The target is protein translation factor SUI1 homolog, from the Asgard group.

Target sequence: MDPKDDTAGICPKCSLPKSVCICQSLVKEDSVVRIRMVRRRYGKKVTIIEGLNSDTDLDELTHKLKSKCACGGTLKDNRIELQGDQRIRAKSVLVKSGYDKENIRIQ

Starting binder: SDEEREEIEEIIEEMWDAANRFFNSLVDKVEEEGLEDEEEVFRIIGEMRQRYWSMIEEIVEALD

Computed backbone of the complex, before any changes:
Amino acid sequence: MDPKDDTAGICPKCSLPKSVCICQSLVKEDSVVRIRMVRRRYGKKVTIIEGLNSDTDLDELTHKLKSKCACGGTLKDNRIELQGDQRIRAKSVLVKSGYDKENIRIQ
Amino acid sequence: SDEEREEIEEIIEEMWDAANRFFNSLVDKVEEEGLEDEEEVFRIIGEMRQRYWSMIEEIVEALD
């Protein structure tokens, strides 16, 4: 019996021993995705989607977002930029693509 | 004049807002009806939106 396992071995979030706790791995894989609207010169609205995991096929996701939102857009520096205010529809597309809605924040 | 430029800028802002509302409403309506060719209709709407976006950008560039 290892006397050091009393309280330091239990993850407070999942109540599992830390030796089998995967909370840290899940947090790293479940990046928070942020969808925000930015107003540019003369009131041009642009939707920025950021916080996407580098393991995601961002080109495919960009194409899907453009198709489902029926708008133009581009991928730059791991951020997806969509023409207009697409925040609501973009979140719906991400959820339908397998993103957890609890990990998507509209700003 | 500065006042005339501000009026034009307000009109451009209204054009952006109107376009956003119009195209988003059109997309929502098409999706709601569940058309078999929804994907092709979305593609056409997307092309219309991109062209409208470009036309307004040309106006903005002419003002600068």
């Amino acid at each position: 019996m290892d006397p050091k396992d009393d309280t330091a071995g239990i993850c407070p979030k999942c109540s599992l021993p830390k030796s089998v706790c995967i909370c840290q791995s899940l947090v790293k894989e479940d990046s928070v995705v942020r969808i925000r609207m930015v107003r540019r010169r003369y009131g041009k609205k642009v939707t920025i989607i950021e916080g996407l995991n580098s393991d995601t096929d961002l080109d495919e996701l960009t194409h899907k977002l453009k198709s489902k939102c029926a708008c133009g857009g581009t991928l730059k520096d791991n951020r997806i930029e969509l023409q207009g205010d697409q925040r609501i529809r973009a979140k719906s597309v991400l959820v339908k693509s397998g993103y957890d809605k609890e990990n998507i924040r509209i700003q | 004049s500065d006042e005339e430029r501000e009026e034009i800028e307000e009109i451009i802002e209204e054009m952006w807002d109107a376009a956003n509302r119009f195209f988003n409403s059109l997309v929502d309506k098409v999706e709601e009806e569940g058309l078999e060719d929804e994907e092709e209709v979305f593609r056409i709407i997307g092309e219309m939106r991109q062209r409208y976006w470009s036309m307004i950008e040309e106006i903005v560039e002419a003002l600068d």

The effect of each swap is inferred from modelling, so structures and outcomes alike are computed rather than measured.

What does E31Q+D64E do to the starting binder? The predicted effect is negative. Q31 keeps only a hydrogen bond to the target's R89, where glutamate made a salt bridge. At the binder's C-terminus, E64 still pairs with target R41 but loses the hydrogen bond to target Y42. Either loss could matter, and the starting sequence remains the working design.

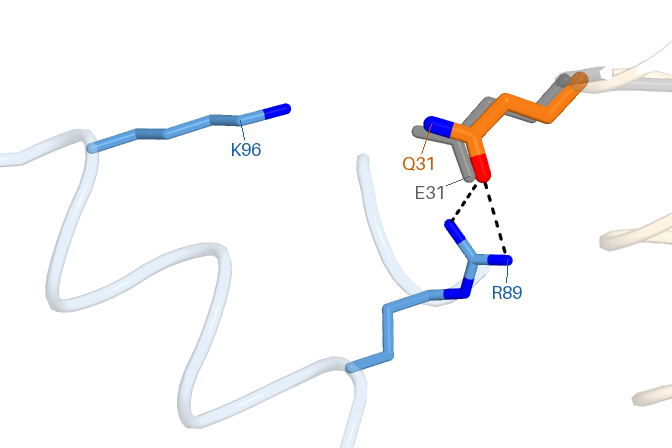
E31Q beside target R89 and K96, with the old side chain gray, the new one orange and target residues blue. The close-ups each come from a single predicted structure, whose polar contacts are dashed; the text follows the consensus of the predictions, so the two can differ.

How does I45F+D64Q fare? It is predicted to bind worse. In the binder's second helix, I45 rests against target A70, which the bulkier phenylalanine only grazes. Uncharged Q64 gives up both the salt bridge to target R41 and the hydrogen bond to target Y42. Both swaps are dropped.

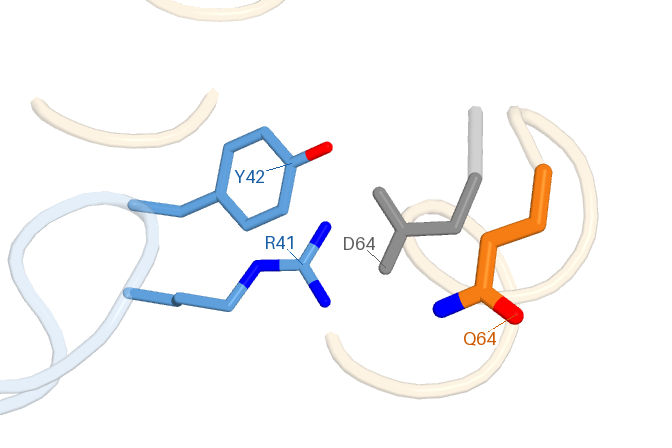
D64Q with target R41 and Y42.

What about two aspartates in the first helix, E13D+N20D? The prediction hardly moves. D13 leaves target Y42 for a salt bridge with target R39. D20 keeps asparagine's hydrogen bond to the backbone of target D85 and adds a salt bridge to target K45. Meanwhile, the binder's R49 loses its bond to the backbone of target A70. Gains and losses may cancel, and the working design stands.

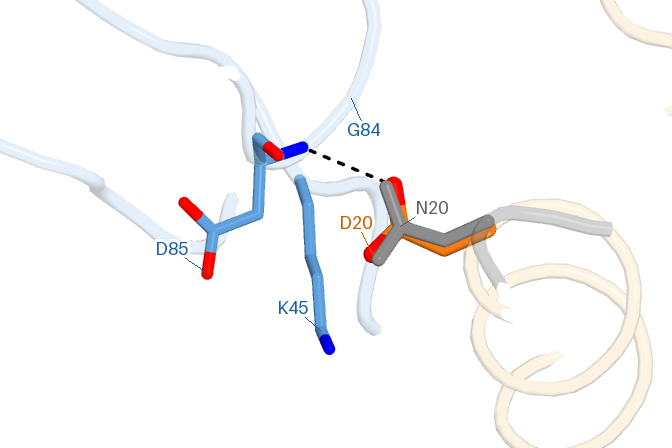
N20D with target K45, G84 and D85.

Where does W53H+D64W lead? The pair is computed to be unfavorable and is discarded. W53, in the second helix, spreads over the target's K44, Q83 and G84, while the smaller histidine covers only Q83. W64 lies against target Y42, but that contact seems a poor trade for aspartate's salt bridge and hydrogen bond.

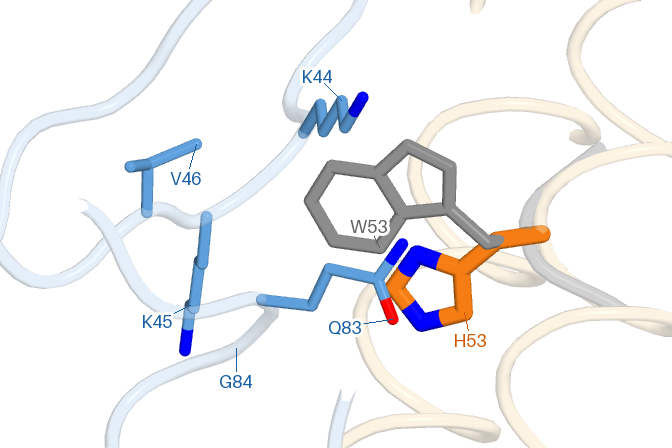
W53H with target K44, K45, V46, Q83 and G84.

What happens with E9W+E57K? Predicted binding is worse, so neither swap stays. W9 touches target Y42 as glutamate did, though the binder's I12 loses contact with that ring. The likelier problem is charge reversal in the second helix: E57 forms a salt bridge with target K44, whereas K57 brings a like charge and finds no lasting partner.

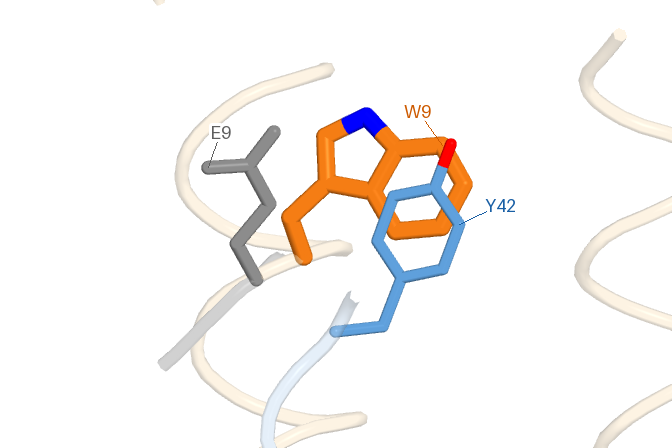
E9W with target Y42.

How does N20D+Q50V compare? It is computed to be favorable and becomes the working design. D20 holds the backbone of target D85, this time without bridging to target K45. V50 only brushes target G72 and Q83, where glutamine leaned on G72. Nearby, the binder's R49 moves its hydrogen bond from the backbone of target A70 to that of Q83. Binder W16 gains contact with target Y42, and binder D17 loses its bridge to target K45. These shifts do not clearly explain the gain or assign it to either swap.

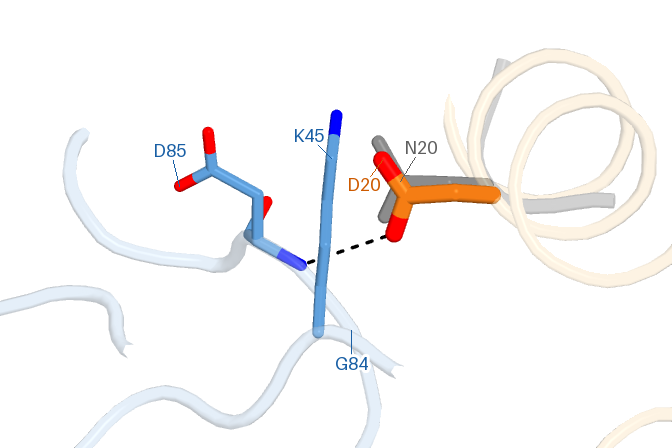
N20D with target K45, G84 and D85.

What comes of F42K+L63V in the second helix? The predicted effect is positive, and both swaps are carried forward. The binder's F42 lay against target K68 and A70. Lysine keeps the A70 contact and adds a hydrogen bond to the K68 backbone, while the binder's E39 gains a salt bridge to K68. Position 63 scarcely reaches target Y42 with either side chain. The new polar links are a plausible cause, though the swaps are not tested separately.

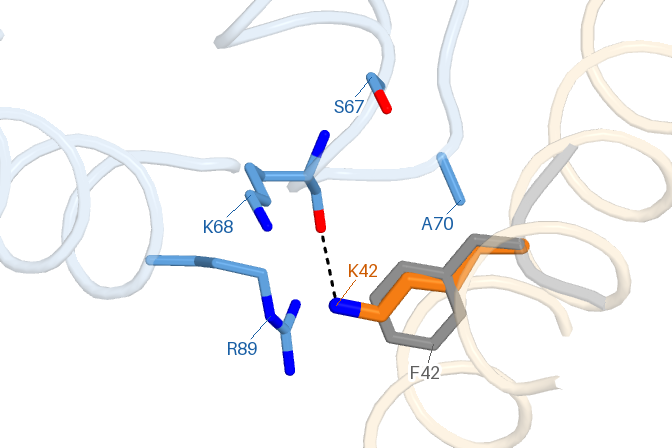
F42K with target S67, K68, A70 and R89.

And D2P+W53Y? This variant is predicted to bind better and takes over as the working design. Position 2, at the start of the first helix, makes no steady contact before or after, although proline often suits a helix's first turn. Y53 retains tryptophan's contacts with target K44 and Q83 but not V46. The binder's W16 regains contact with target G43, while R49 loses its hydrogen bonds to the target backbone. The contacts leave the improvement unexplained.

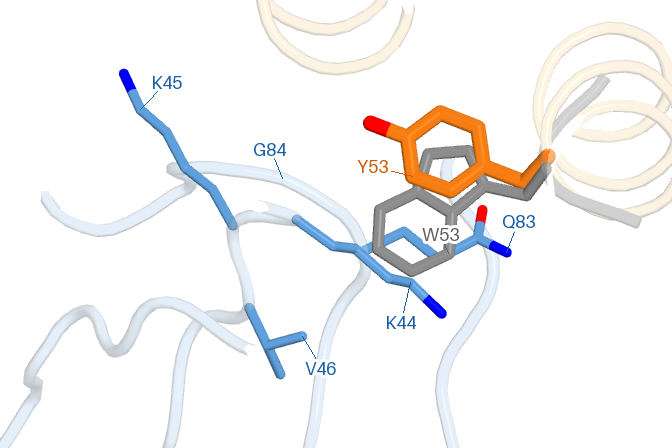
W53Y with target K44, K45, V46, Q83 and G84.

What is the effect of V27I+D64E? It is computed to be strongly unfavorable, and the pair is set aside. In the first helix, V27 sits against target R89. Isoleucine contacts target A70 instead, and the binder's I45 loses its own hold there, which suggests crowding. E64 again keeps the bridge to target R41 without the hydrogen bond to Y42, and binder Y53 slips off target K44.

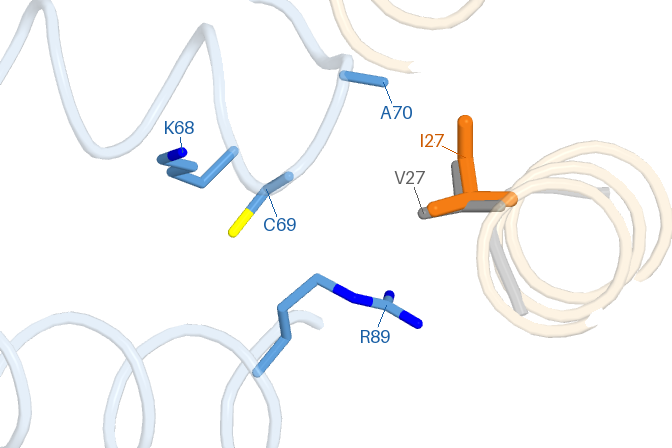
V27I with target K68, C69, A70 and R89.

What if two side chains shrink, as in I12V+V60A? The predicted effect is negative. These positions, one on each helix, both touch target Y42 before and after. Smaller hydrophobic groups probably bury less of the ring, and the binder's Y53 also loses target K44. The working design is unchanged.

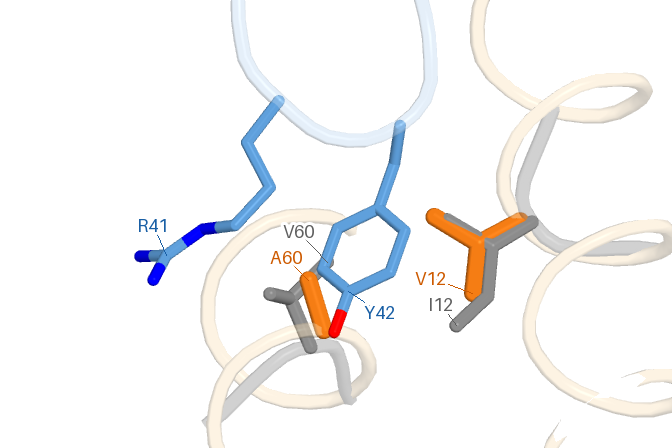
V60A and I12V with target R41 and Y42.

How does S1G+V60E turn out? Predicted binding is about the same, and the swaps are not kept. Neither residue at the binder's N-terminus engages the target steadily. E60 lies against target Y42 as valine did, presumably through the nonpolar stem of its side chain. Binder W16 loses contact with target G43 at no evident cost.

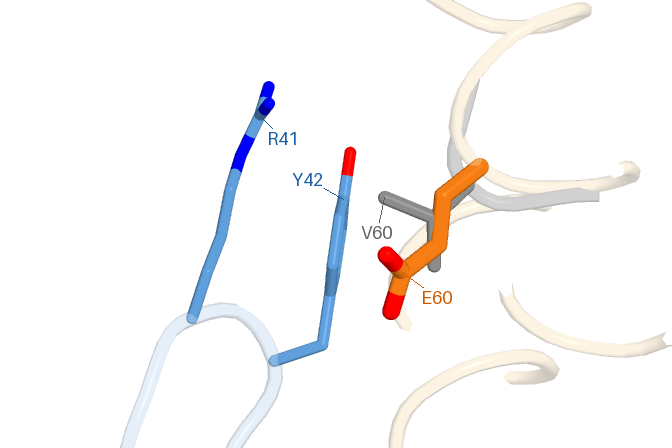
V60E with target R41 and Y42.

What does E39D+V60E give? The pair is computed to be roughly neutral, leaving the working design in place. In the binder's second helix, the shorter D39 still forms a salt bridge with target K68, so either acid seems to serve. E60 again stays on target Y42.

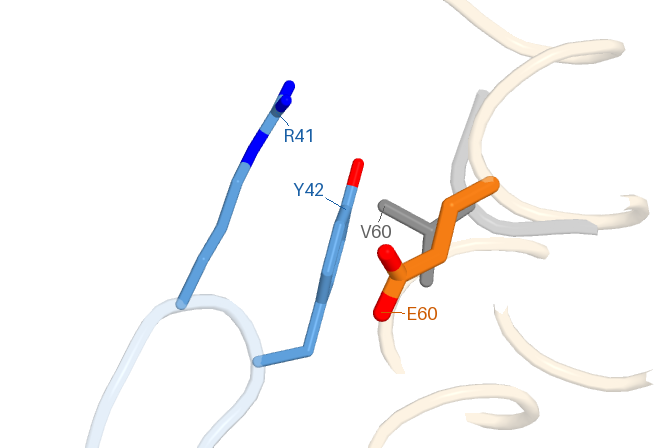
V60E with target R41 and Y42.

What follows from R49I+Y53Q? It is predicted to bind far worse and is rejected. In the working design, R49 lies along target C71, and Y53 covers target K44 and Q83. The variant cannot be placed reliably on the target, so its contacts are unknown. Replacing a long side chain and an aromatic ring together may strip too much from the middle of the second helix.

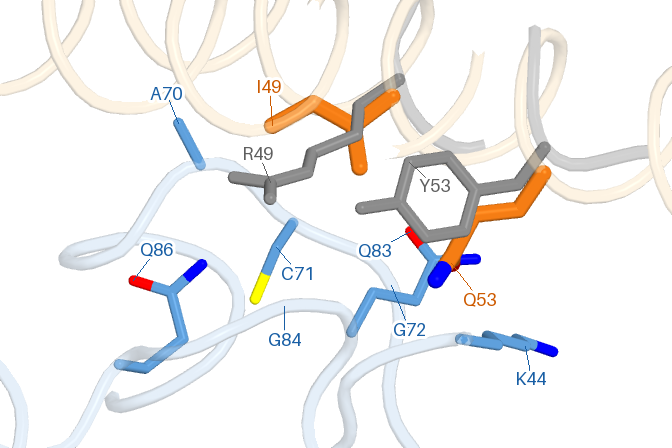
Y53Q and R49I, laid onto the earlier design's pose, with target K44, A70, C71, G72, Q83, G84 and Q86.

Where does E9A+V60E land? There is little predicted change, and the working design stays. Both A9 and E60 maintain the contacts their predecessors made with target Y42. The binder appears not to depend on glutamate's length or charge at position 9.

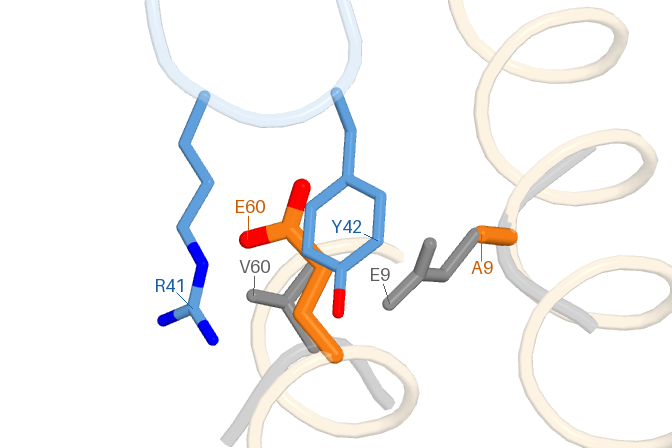
V60E and E9A with target R41 and Y42.

How about D28W+K42V? The predicted effect is negative, so both are dropped. W28, in the first helix, replaces a salt bridge to target R89 with simple surface contact. The binder's V42 cannot hydrogen-bond through its side chain to the backbone of target K68, and only skims S67 and A70. Binder E39 loses its bridge to K68 too. New hydrogen bonds from the binder's R5 and R49 apparently do not compensate.

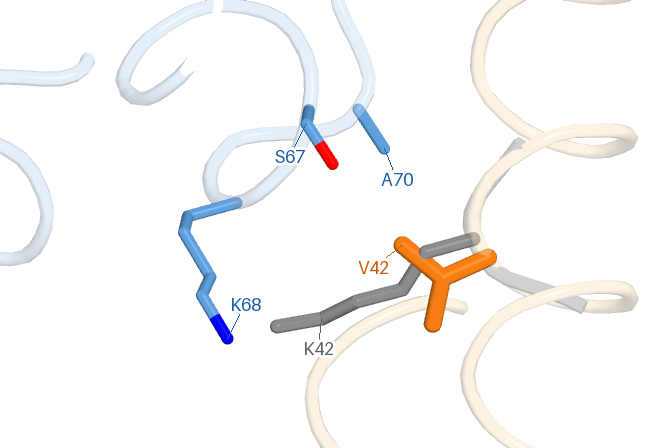
K42V with target S67, K68 and A70.

What does I12A+E57Q do? It is computed to be highly unfavorable and is not adopted. A12 hardly reaches target Y42, and neutral Q57 gives up the salt bridge to target K44. The losses spread, with the binder's W16 leaving Y42 and its Y53 leaving K44. Weakening the hold on two neighboring target residues at once may explain the size of the drop.

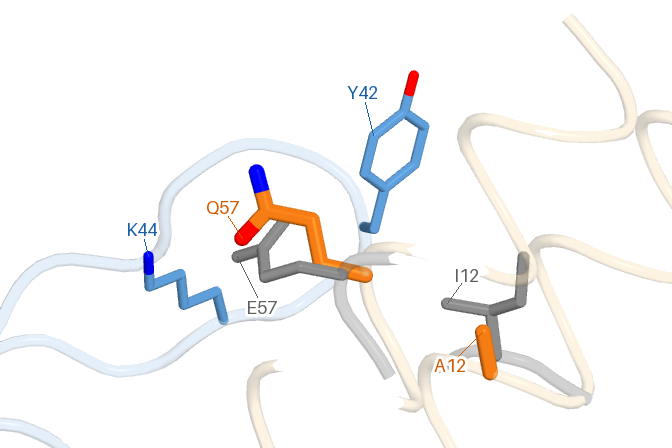
I12A and E57Q with target Y42 and K44.

The best design overall carries D2P+N20D+F42K+Q50V+W53Y+L63V. It is predicted to bind far better than the start, with a confidently modelled interface.

Final binder: SPEEREEIEEIIEEMWDAADRFFNSLVDKVEEEGLEDEEEVKRIIGEMRVRYYSMIEEIVEAVD

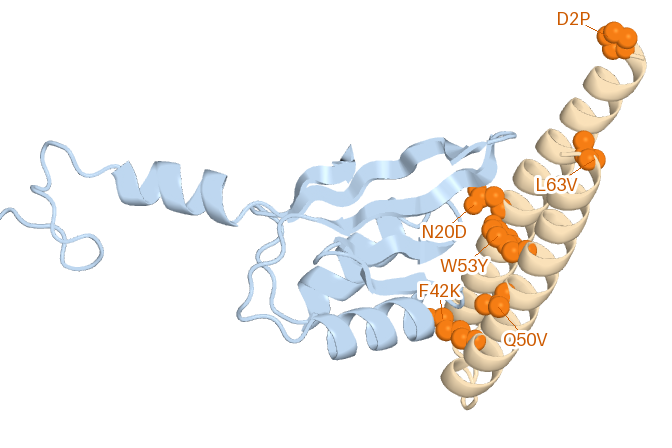
The final complex, with the target pale blue, the binder pale orange and side chains that differ from the start as orange spheres.

So what does this target want? Since the swaps all come in pairs, the lesson at any one position is an inference. The predictions favor surrounding the target's Y42 with the binder's I12 and W16, supported by positions 9, 13 and 60. Position 9 tolerates alanine and position 60 glutamate, but both variants that shrink I12 fare worse.

They also favor acids facing the target's basic residues: D64 for R41, E57 for K44, D28 and E31 for R89, and either acid at 39 for K68. Aspartate seems especially suited to position 64, where it alone also hydrogen-bonds to target Y42.

Between these sites, the favored binder meets the target's backbone with polar side chains, using D20 and N24 for D85 and K42 for K68. It places a large aromatic at 53, with tyrosine in the best design, over target K44 and Q83, and keeps R49 along target C71. The predictions argue against neutralizing or reversing the paired acids, enlarging V27 or I45 near target A70, or cutting back R49 and Y53 together.